# Designing a nanobody against an Alteromonas helix-turn-helix transcriptional regulator

Target sequence: MQSLSHPPHPGQYFQDKYLFKGKATLTELASAMSISTTLALEFSHGLLDVDYPKAVALGRYTKTSPTFWLALQREYDEHIADFIKQVESFRPEEVVQLHNVA

Starting nanobody, numbered sequentially like the target: QVQLVESGGGLVQAGDSLRLSCAASGRALGQGIMGWFRQALGKEREFVAVITYRIGKTYYTDSVKGRFTISRDNAKNTVYLQMNSLKPEDTAVYYCARLGPYDFRQLLGPNGYAYWGQGTQVTVSS

Predicted starting complex, target first:
């Protein structure tokens, strides 16, 4: 829950729950979404966002609702927006070590 | 395959303007959180500006606020950095970068960015 500190991108969710679990392959995902395997790989890395057509395709393939995938995308987007809004509200001296530095 | 390519750097005088461009080779790469970083000789790469894709939010390091503007043209899959009122201390190699998906709270530092361009040199003479 809080250990991840933010919701995953829908593509990362798919990677974790389907690809890494052996429930899907990149070739199958590409076919299901009618995209190239390059774009399917990019999706699984969180580089391709989910819009309505992609949510329908993912839902059909995974036997889930399209709304589920759209909600994952919305939650990811909202957390980014909230973070930037918080950073914008800090004074310069208060923006201290917000990035992960070892 | 998937690349970010910066252009628009050069040698200018203090007070001049430059516009840097960052072209993403794939639509997916250009549809995310994009940032500009810079690295002066002998220094670490530092954050300059960031723009989000879906919400259009921007954020700038203090030393460039009011002088630099980050923007994007989705039709061209390109992000820009308009640099006005340039100072000698702005001299650096400027890098375009695309945030990785794993922890957006790292968007203000280089460690959160998964894809990088090769850089373009900006030199501002006094």
């Amino acid at each position: 829950m809080q250990s991840l500190s933010h919701p995953p991108h829908p593509g990362q969710y798919f990677q974790d729950k389907y690809l890494f679990k052996g429930k899907a392959t990149l070739t199958e995902l590409a076919s299901a979404m009618s995209i190239s395997t390059t774009l399917a790989l990019e999706f699984s890395h969180g580089l391709l966002d989910v819009d309505y057509p992609k949510a329908v395709a993912l839902g059909r393939y995974t036997k889930t609702s399209p709304t589920f995938w759209l909600a994952l995308q919305r939650e990811y987007d909202e957390h980014i927006a909230d973070f930037i809004k918080q950073v914008e509200s800090f004074r310069p001296e208060e923006v201290v070590q917000l990035h992960n530095v070892a | 395959q998937v690349q970010l390519v910066e252009s628009g750097g050069g040698l200018v005088q203090a007070g001049d303007s430059l516009r840097l461009s960052c072209a993403a080779s794939g639509r997916a790469l250009g549809q995310g959180i994009m940032g500009w970083f810079r690295q002066a000789l002998g220094k670490e790469r530092e954050f300059v500006a960031v723009i989000t894709y879906r919400i259009g939010k921007t954020y700038y390091t203090d030393s460039v606020k009011g002088r630099f503007t980050i923007s994007r043209d989705n039709a061209k899959n390109t992000v820009y950095l308009q640099m006005n009122s340039l100072k000698p201390e702005d001299t650096a190699v400027y890098y375009c970068a695309r945030l990785g998906p794993y922890d957006f709270r790292q968007l203000l530092g280089p460690n959160g960015y998964a894809y990088w361009g090769q850089g373009t040199q900006v030199t501002v003479s006094s």

All structures and outcomes here come from computation, not from experiment.

## R to Q at position 54, L to T at position 108

Q: What happens when CDR2 loses a positive charge and CDR3 gains a polar side chain?

A: The candidate underperforms the starting design in silico. Neither has a reliable modelled pose, so contacts cannot explain the difference. The start remains the best design so far.

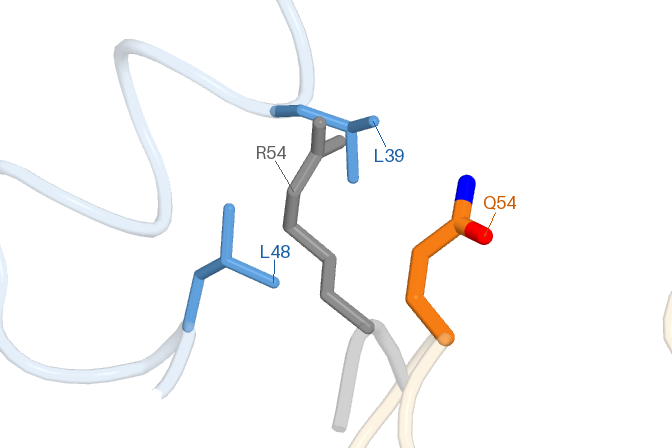
R to Q at position 54 near target L39 and L48, with the old side chain gray, the new one orange and target residues blue. Each close-up shows one of several predicted models, with close polar atoms joined by dashes; a bond that most other predictions lack is treated as absent in the text.

## Y to D at position 53, R to M at position 54, Y to H at position 59, L to W at position 108

Q: How does a broader rewrite of CDR2 fare alongside a larger CDR3 side chain?

A: It is predicted to diminish binding and is dropped. The model again finds no convincing placement, leaving no contacts to interpret.

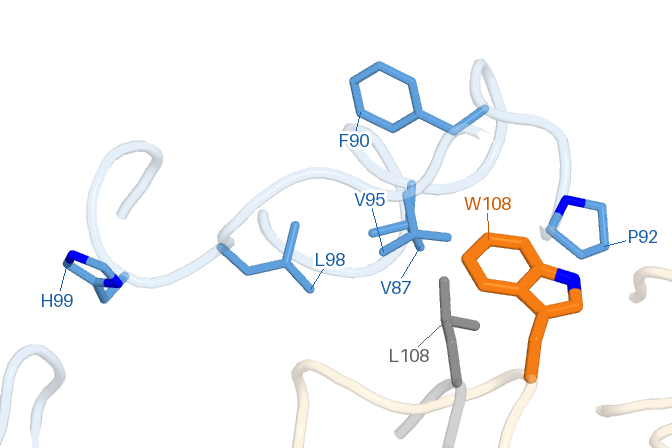
L to W at position 108, with target V87, F90, V95 and L98.

## F to W at position 104, G to W at position 109

Q: What do two tryptophans do in CDR3?

A: They are predicted to boost binding greatly, and this becomes the best design so far. A well-defined pose appears. Binder W104 nestles against target H6, H79, I80 and F83, while binder W109 lies against target V95, L98 and H99 and hydrogen-bonds to that histidine. Broad rings plausibly anchor the loop on these hydrophobic and aromatic patches, though the two substitutions cannot be credited separately.

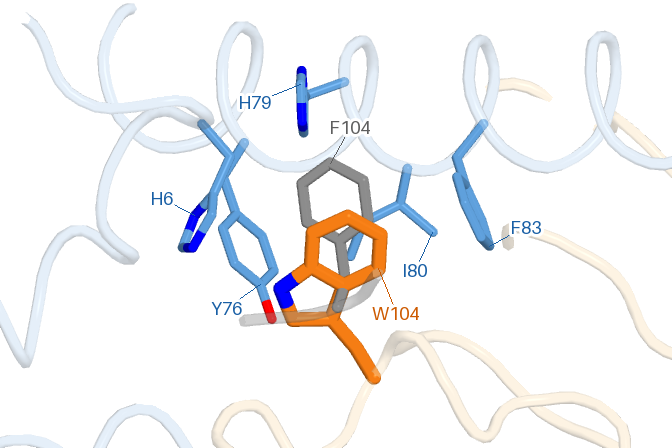
F to W at position 104, with target H6, H79, I80 and F83.

## A to Q at position 28, I to V at position 55

Q: What if a CDR1 side chain grows while one in CDR2 shrinks?

A: The candidate is less likely to bind, by the model, and is set aside. Binder A28 only grazes target D49 and K54, whereas Q28 reaches target L39 and L48. But binder I55 rests on target helix residues D77, E78 and A81, and the shorter V55 holds no lasting contact. That loss may outweigh the gain.

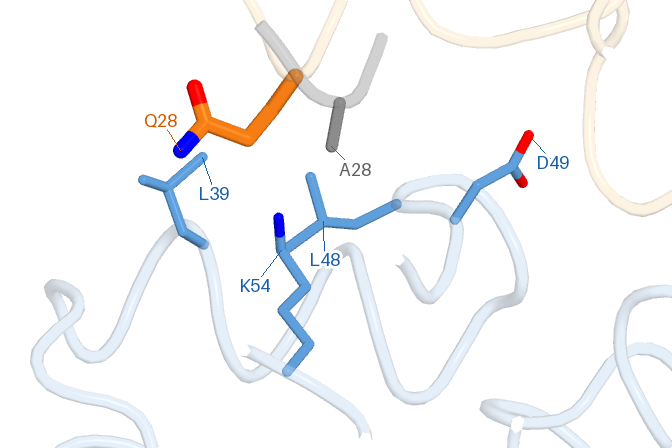
A to Q at position 28, with target L39, L48, D49 and K54.

## R to E at position 54, Y to K at position 102

Q: How does the design respond to a charge reversal in CDR2 and a lysine in CDR3?

A: Predicted binding falls sharply, so neither is kept. Binder R54 forms salt bridges with target D49 and D77, while binder Y102 just brushes target Q12 and H45. The candidate has no dependable pose, plausibly because glutamate would repel the aspartates that arginine attracts.

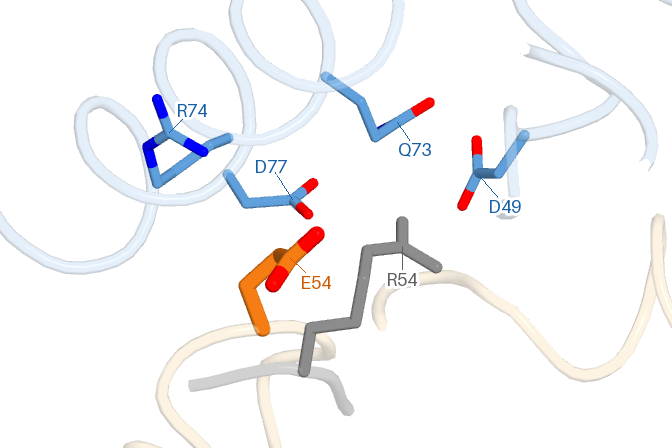
R to E at position 54, overlaid on the earlier pose with target D49, Q73 and D77.

## R to N at position 98, Y to L at position 102, L to R at position 107, Y to E at position 115

Q: What comes of redistributing charge along CDR3?

A: The candidate underperforms badly in silico and is discarded. It gives up binder R98's salt bridge to target D49, binder Y115's hydrogen bond to target E42 and binder L107's hydrophobic contact with target F83 and I84. Any of these losses could explain why the pose becomes uncertain.

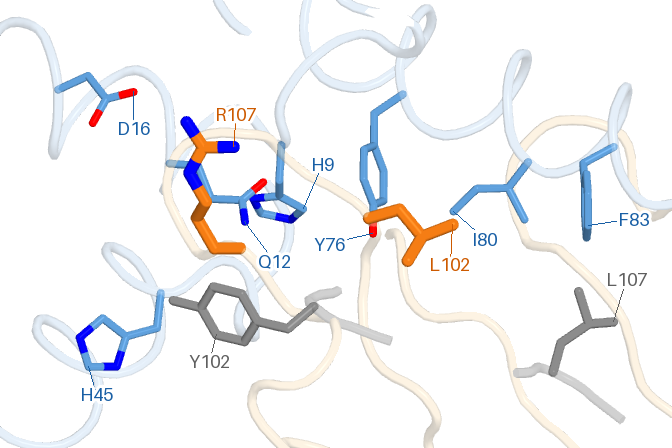
Y to L at position 102 and L to R at position 107, overlaid on the earlier pose with target Q12, H45 and F83.

## A to M at position 28, R to N at position 105

Q: What about a longer side chain in CDR1 and a shorter, neutral one in CDR3?

A: By the model, binding becomes far less likely, and the pair is dropped. Binder R105 hydrogen-bonds to target S5 and leans on target F83. Asparagine may lack that reach, but with no trustworthy pose, the methionine could equally be responsible.

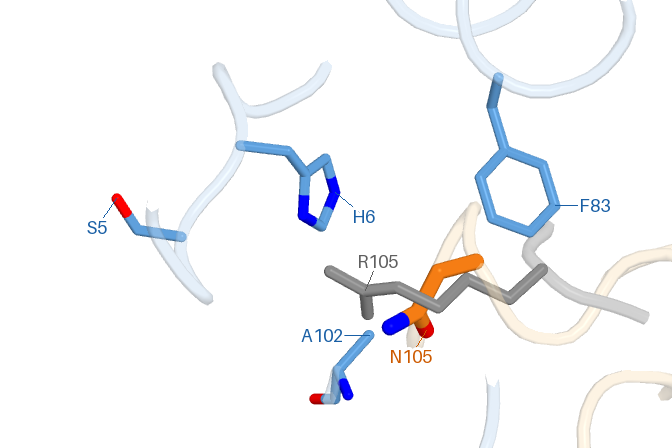
R to N at position 105, with target S5, H6 and F83.

## R to I at position 105, Y to W at position 115

Q: How do more hydrophobic residues fare at these CDR3 sites?

A: They are predicted to diminish binding severely and are not kept. The binder loses the side chains that hydrogen-bond to target S5 and E42, and its placement becomes unreliable. Lost bonds or an awkward fit might be the cause.

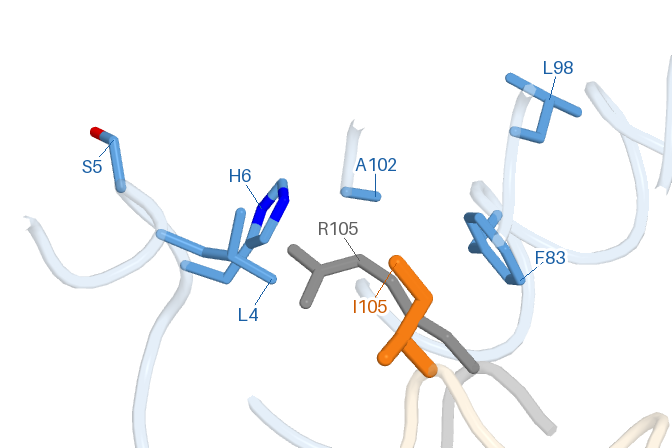
R to I at position 105, with target S5, F83 and L98.

## R to T at position 54, R to Y at position 98, P to S at position 101, Q to L at position 106

Q: What follows from exchanging two arginines, a proline and a glutamine across CDR2 and CDR3?

A: The candidate underperforms by a wide margin in silico and is rejected. Both binder arginines that pair with target D49 are gone. So are binder P101, which sits against target G46 and L47, and binder Q106, whose amide bonds to the backbone of target L98 and N100. No clear pose survives, and no single cause can be picked out.

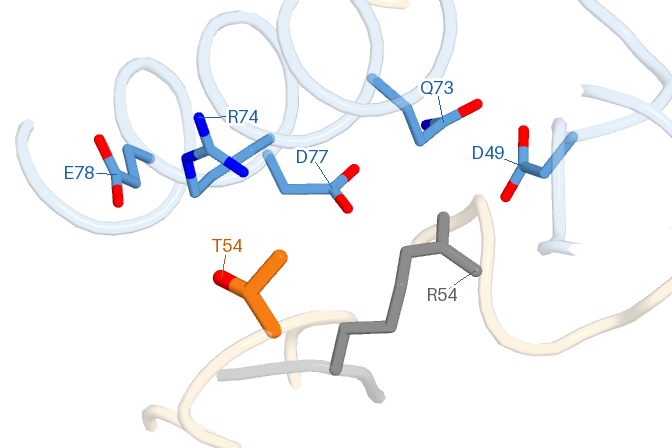
R to T at position 54, overlaid on the earlier pose with target D49, Q73 and D77.

## T to I at position 52, Y to W at position 102, R to K at position 105, W to F at position 109

Q: What does a larger CDR2 residue do alongside three conservative CDR3 substitutions?

A: Together they are predicted to diminish binding, so none carries forward. Binder I52 extends threonine's contact with target A81 to D77, I80 and I84, but binder W102 finds no steady partner. Binder K105 and F109 keep their predecessors' packing yet lose the hydrogen bonds to target S5 and H99, respectively. Phenylalanine lacks tryptophan's ring NH, and the added packing apparently does not compensate.

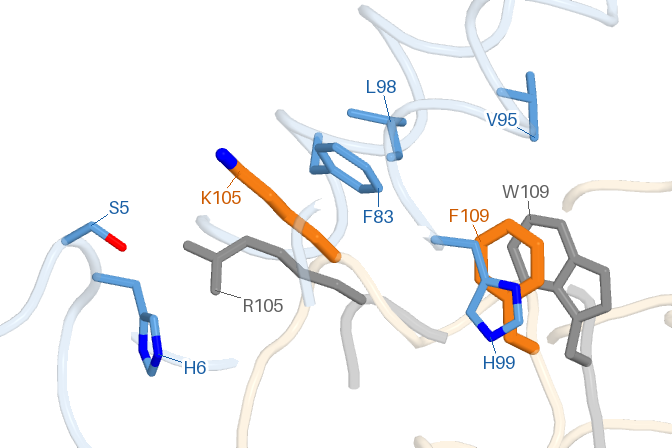
W to F at position 109 and R to K at position 105, with target S5, F83, L98 and H99.

## W to F at position 104, N to H at position 111

Q: What if CDR3 regains its original phenylalanine and takes on a histidine?

A: This candidate is less likely to bind, by the model, and is dropped. Binder F104 still meets target H6, I80 and F83 but misses H79. Binder N111's hydrogen bond to the backbone of target N100 gives way to a glancing contact with target H99. Binder R54 also loses its salt bridge to target D49. The larger ring may fit better, though it is not tested alone.

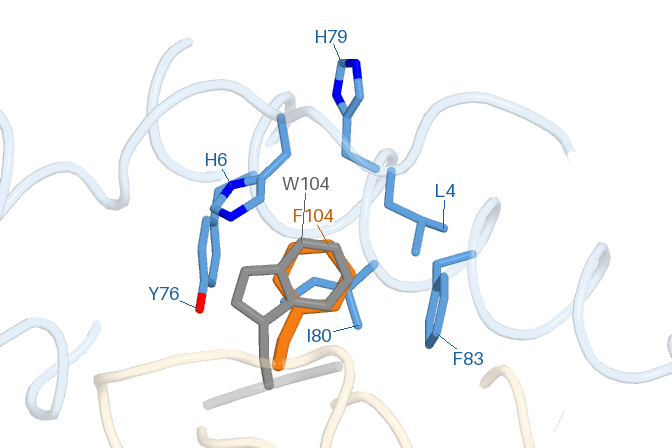
W to F at position 104, with target H6, H79, I80 and F83.

## I to V at position 33

Q: Does trimming a methylene group from CDR1 matter?

A: The candidate outperforms in silico and becomes the best design so far. The gain belongs to this substitution alone, but the contacts do not explain it: both binder side chains rest against target I80.

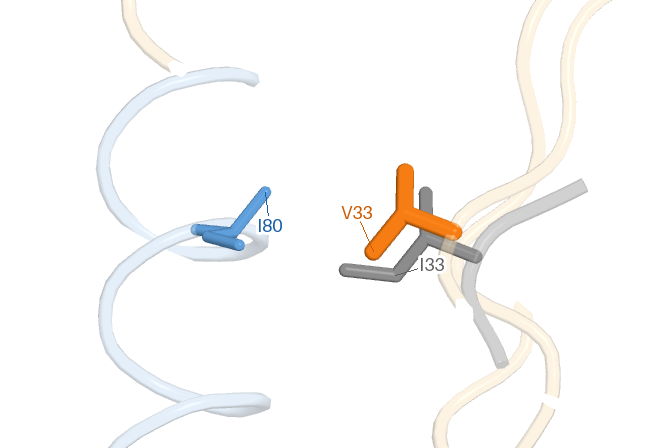
I to V at position 33, with target I80.

## K to R at position 57, G to R at position 100, R to T at position 105, Y to M at position 115

Q: How does the design take a rearrangement of basic residues in CDR2 and CDR3, plus a methionine?

A: The set is predicted to boost binding, and all four substitutions join the best design so far. Binder R57 keeps lysine's packing on target A81, I84 and K85 and adds a hydrogen bond to the A81 backbone, although it loses the salt bridge to target E88 and lies near the like-charged K85.

Binder R100 and M115 only skim target L47, and binder T105 skims target F83 and L98. Binder Y115's bond to target E42 is thus dispensable here. Elsewhere, binder T52 gains contact with target I80, P101 with target H9, and Y102 a hydrogen bond to target Q15. The benefit may be partly indirect.

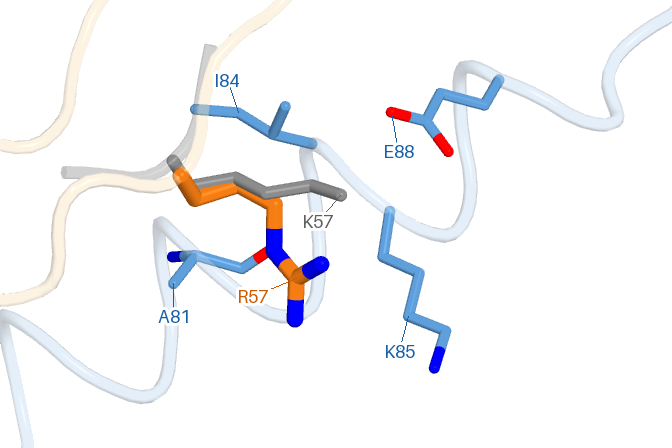
K to R at position 57, with target A81, I84, K85 and E88.

## Y to L at position 59, P to Q at position 101

Q: What happens when CDR2 trades an aromatic ring for leucine and CDR3 trades proline for glutamine?

A: Binding is far less likely, by the model, and the pair is discarded. Binder L59 retains target V87 and E88 but loses tyrosine's contact with I84. Binder Q101 keeps proline's neighbours, target H9, Q12, G46 and Y76, and adds hydrogen bonds to the backbone of target H45 and G46. Meanwhile, binder T52 slips off target I80.

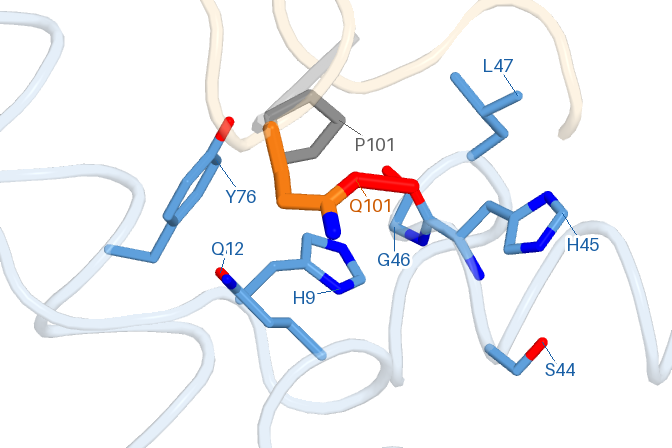
P to Q at position 101, with target H9, Q12, H45, G46 and Y76.

## P to Q at position 101

Q: What does the glutamine do by itself?

A: Alone, it is predicted to diminish binding greatly, so proline stays. Binder Q101 hydrogen-bonds to target Q12, H45 and Y76, yet binder T52, Y59 and Y102 lose their packing on target I80, I84 and Q12, respectively. Proline restricts the backbone and may hold CDR3 in a shape that seats the whole interface. Extra local hydrogen bonds need not make a better design.

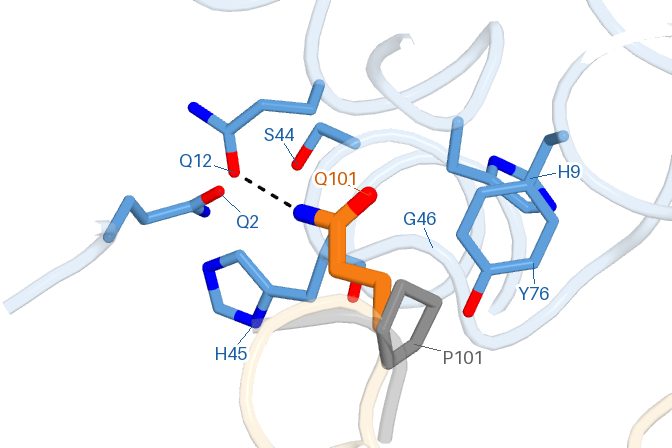
P to Q at position 101, with target Q12, H45, G46 and Y76.

## P to Q at position 101, L to F at position 108

Q: How does that glutamine fare with an aromatic residue further along CDR3?

A: The candidate underperforms heavily in silico and is set aside. Binder F108 presses against target V87 and V95, which leucine only grazes. However, binder R54 loses its salt bridge to target D49, and binder Q106 its bond to the backbone of target L98. The added hydrophobic contact does not seem to offset losing proline.

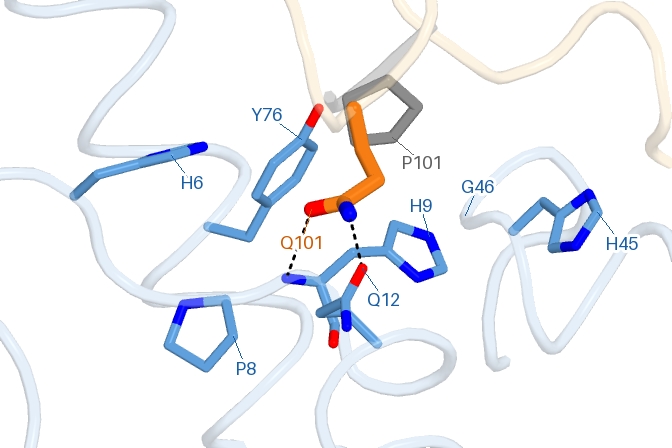
P to Q at position 101, with target H9, Q12, H45 and Y76.

## P to Q at position 101, Y to G at position 102

Q: What if the glutamine has a glycine beside it?

A: The pair is predicted to diminish binding, though less drastically than glutamine alone, and is not kept. Binder G102 gives up tyrosine's contacts with target Q12, Q15 and H45, while binder W104 gains packing and a hydrogen bond with target Y76. Glycine may let the loop partly adjust.

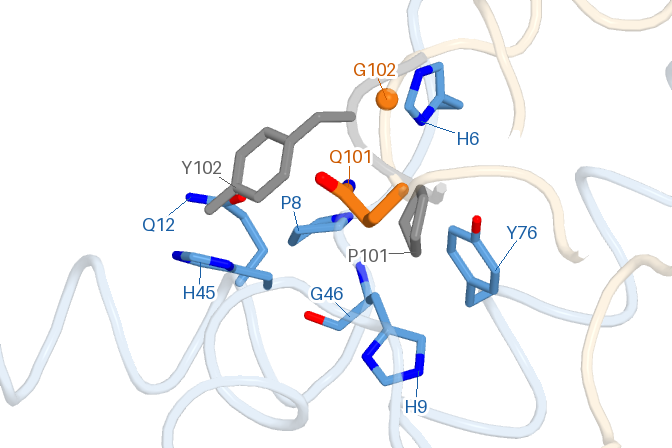
P to Q at position 101 and Y to G at position 102, with target H6, Q12, H45 and Y76.

## L to Y at position 99, Y to L at position 102

Q: What does swapping a leucine and a tyrosine within CDR3 do?

A: The swap makes binding less likely, by the model, and is dropped. Binder Y99, like the leucine before it, makes only faint contact around target L47, Y76 and I80. Binder L102 merely brushes target Q12, losing the packing on target H45 and the hydrogen bond to target Q15. Tyrosine's ring and hydroxyl appear more useful at position 102.

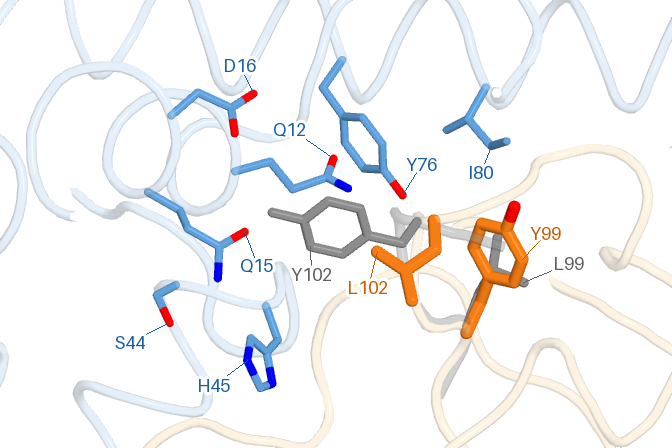
Y to L at position 102 and L to Y at position 99, with target Q12, Q15, H45 and Y76.

## What this target wants from a binder

The best design overall carries W104, W109, V33, R57, R100, T105 and M115, and it far outperforms the start in silico.

Final sequence: QVQLVESGGGLVQAGDSLRLSCAASGRALGQGVMGWFRQALGKEREFVAVITYRIGRTYYTDSVKGRFTISRDNAKNTVYLQMNSLKPEDTAVYYCARLRPYDWTQLLWPNGYAMWGQGTQVTVSS

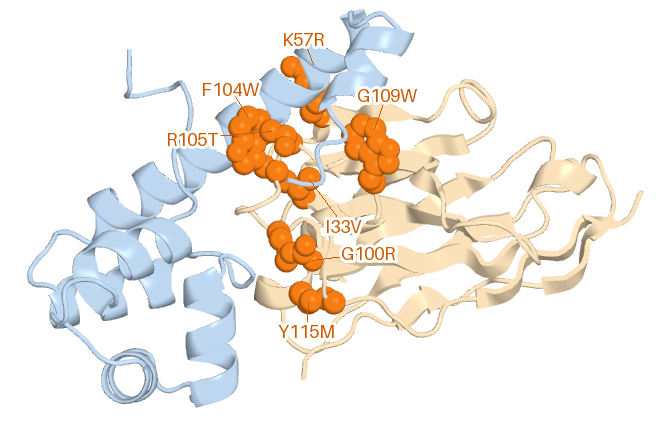
The final complex, with the target pale blue, the binder pale orange and side chains that differ from the start as orange spheres.

The predictions favor large aromatic anchors in CDR3: binder W104 against target H6, H79, I80 and F83, and binder W109 against target V95, L98 and H99. They also favor positive charge from binder R54 and R98 facing target D49, with R54 reaching target D77 too. Binder V33, T52, I55, R57, Y59 and L107 spread mostly nonpolar contacts along the target's helical surface from D77 to E88.

Elsewhere in CDR3, the model prefers rigid proline at position 101, tyrosine at 102 to bond with target Q15, and glutamine at 106 to engage the target's C-terminal backbone. Only the preferences for V33 and P101 rest on single substitutions; the others are inferred from grouped changes and contacts.

The predictions argue against glutamine at binder position 101, removing the positive charges that face the target's aspartates, and shrinking the tryptophans or I55. New contacts at one site often come with losses at another, so each substitution is best judged across the whole interface.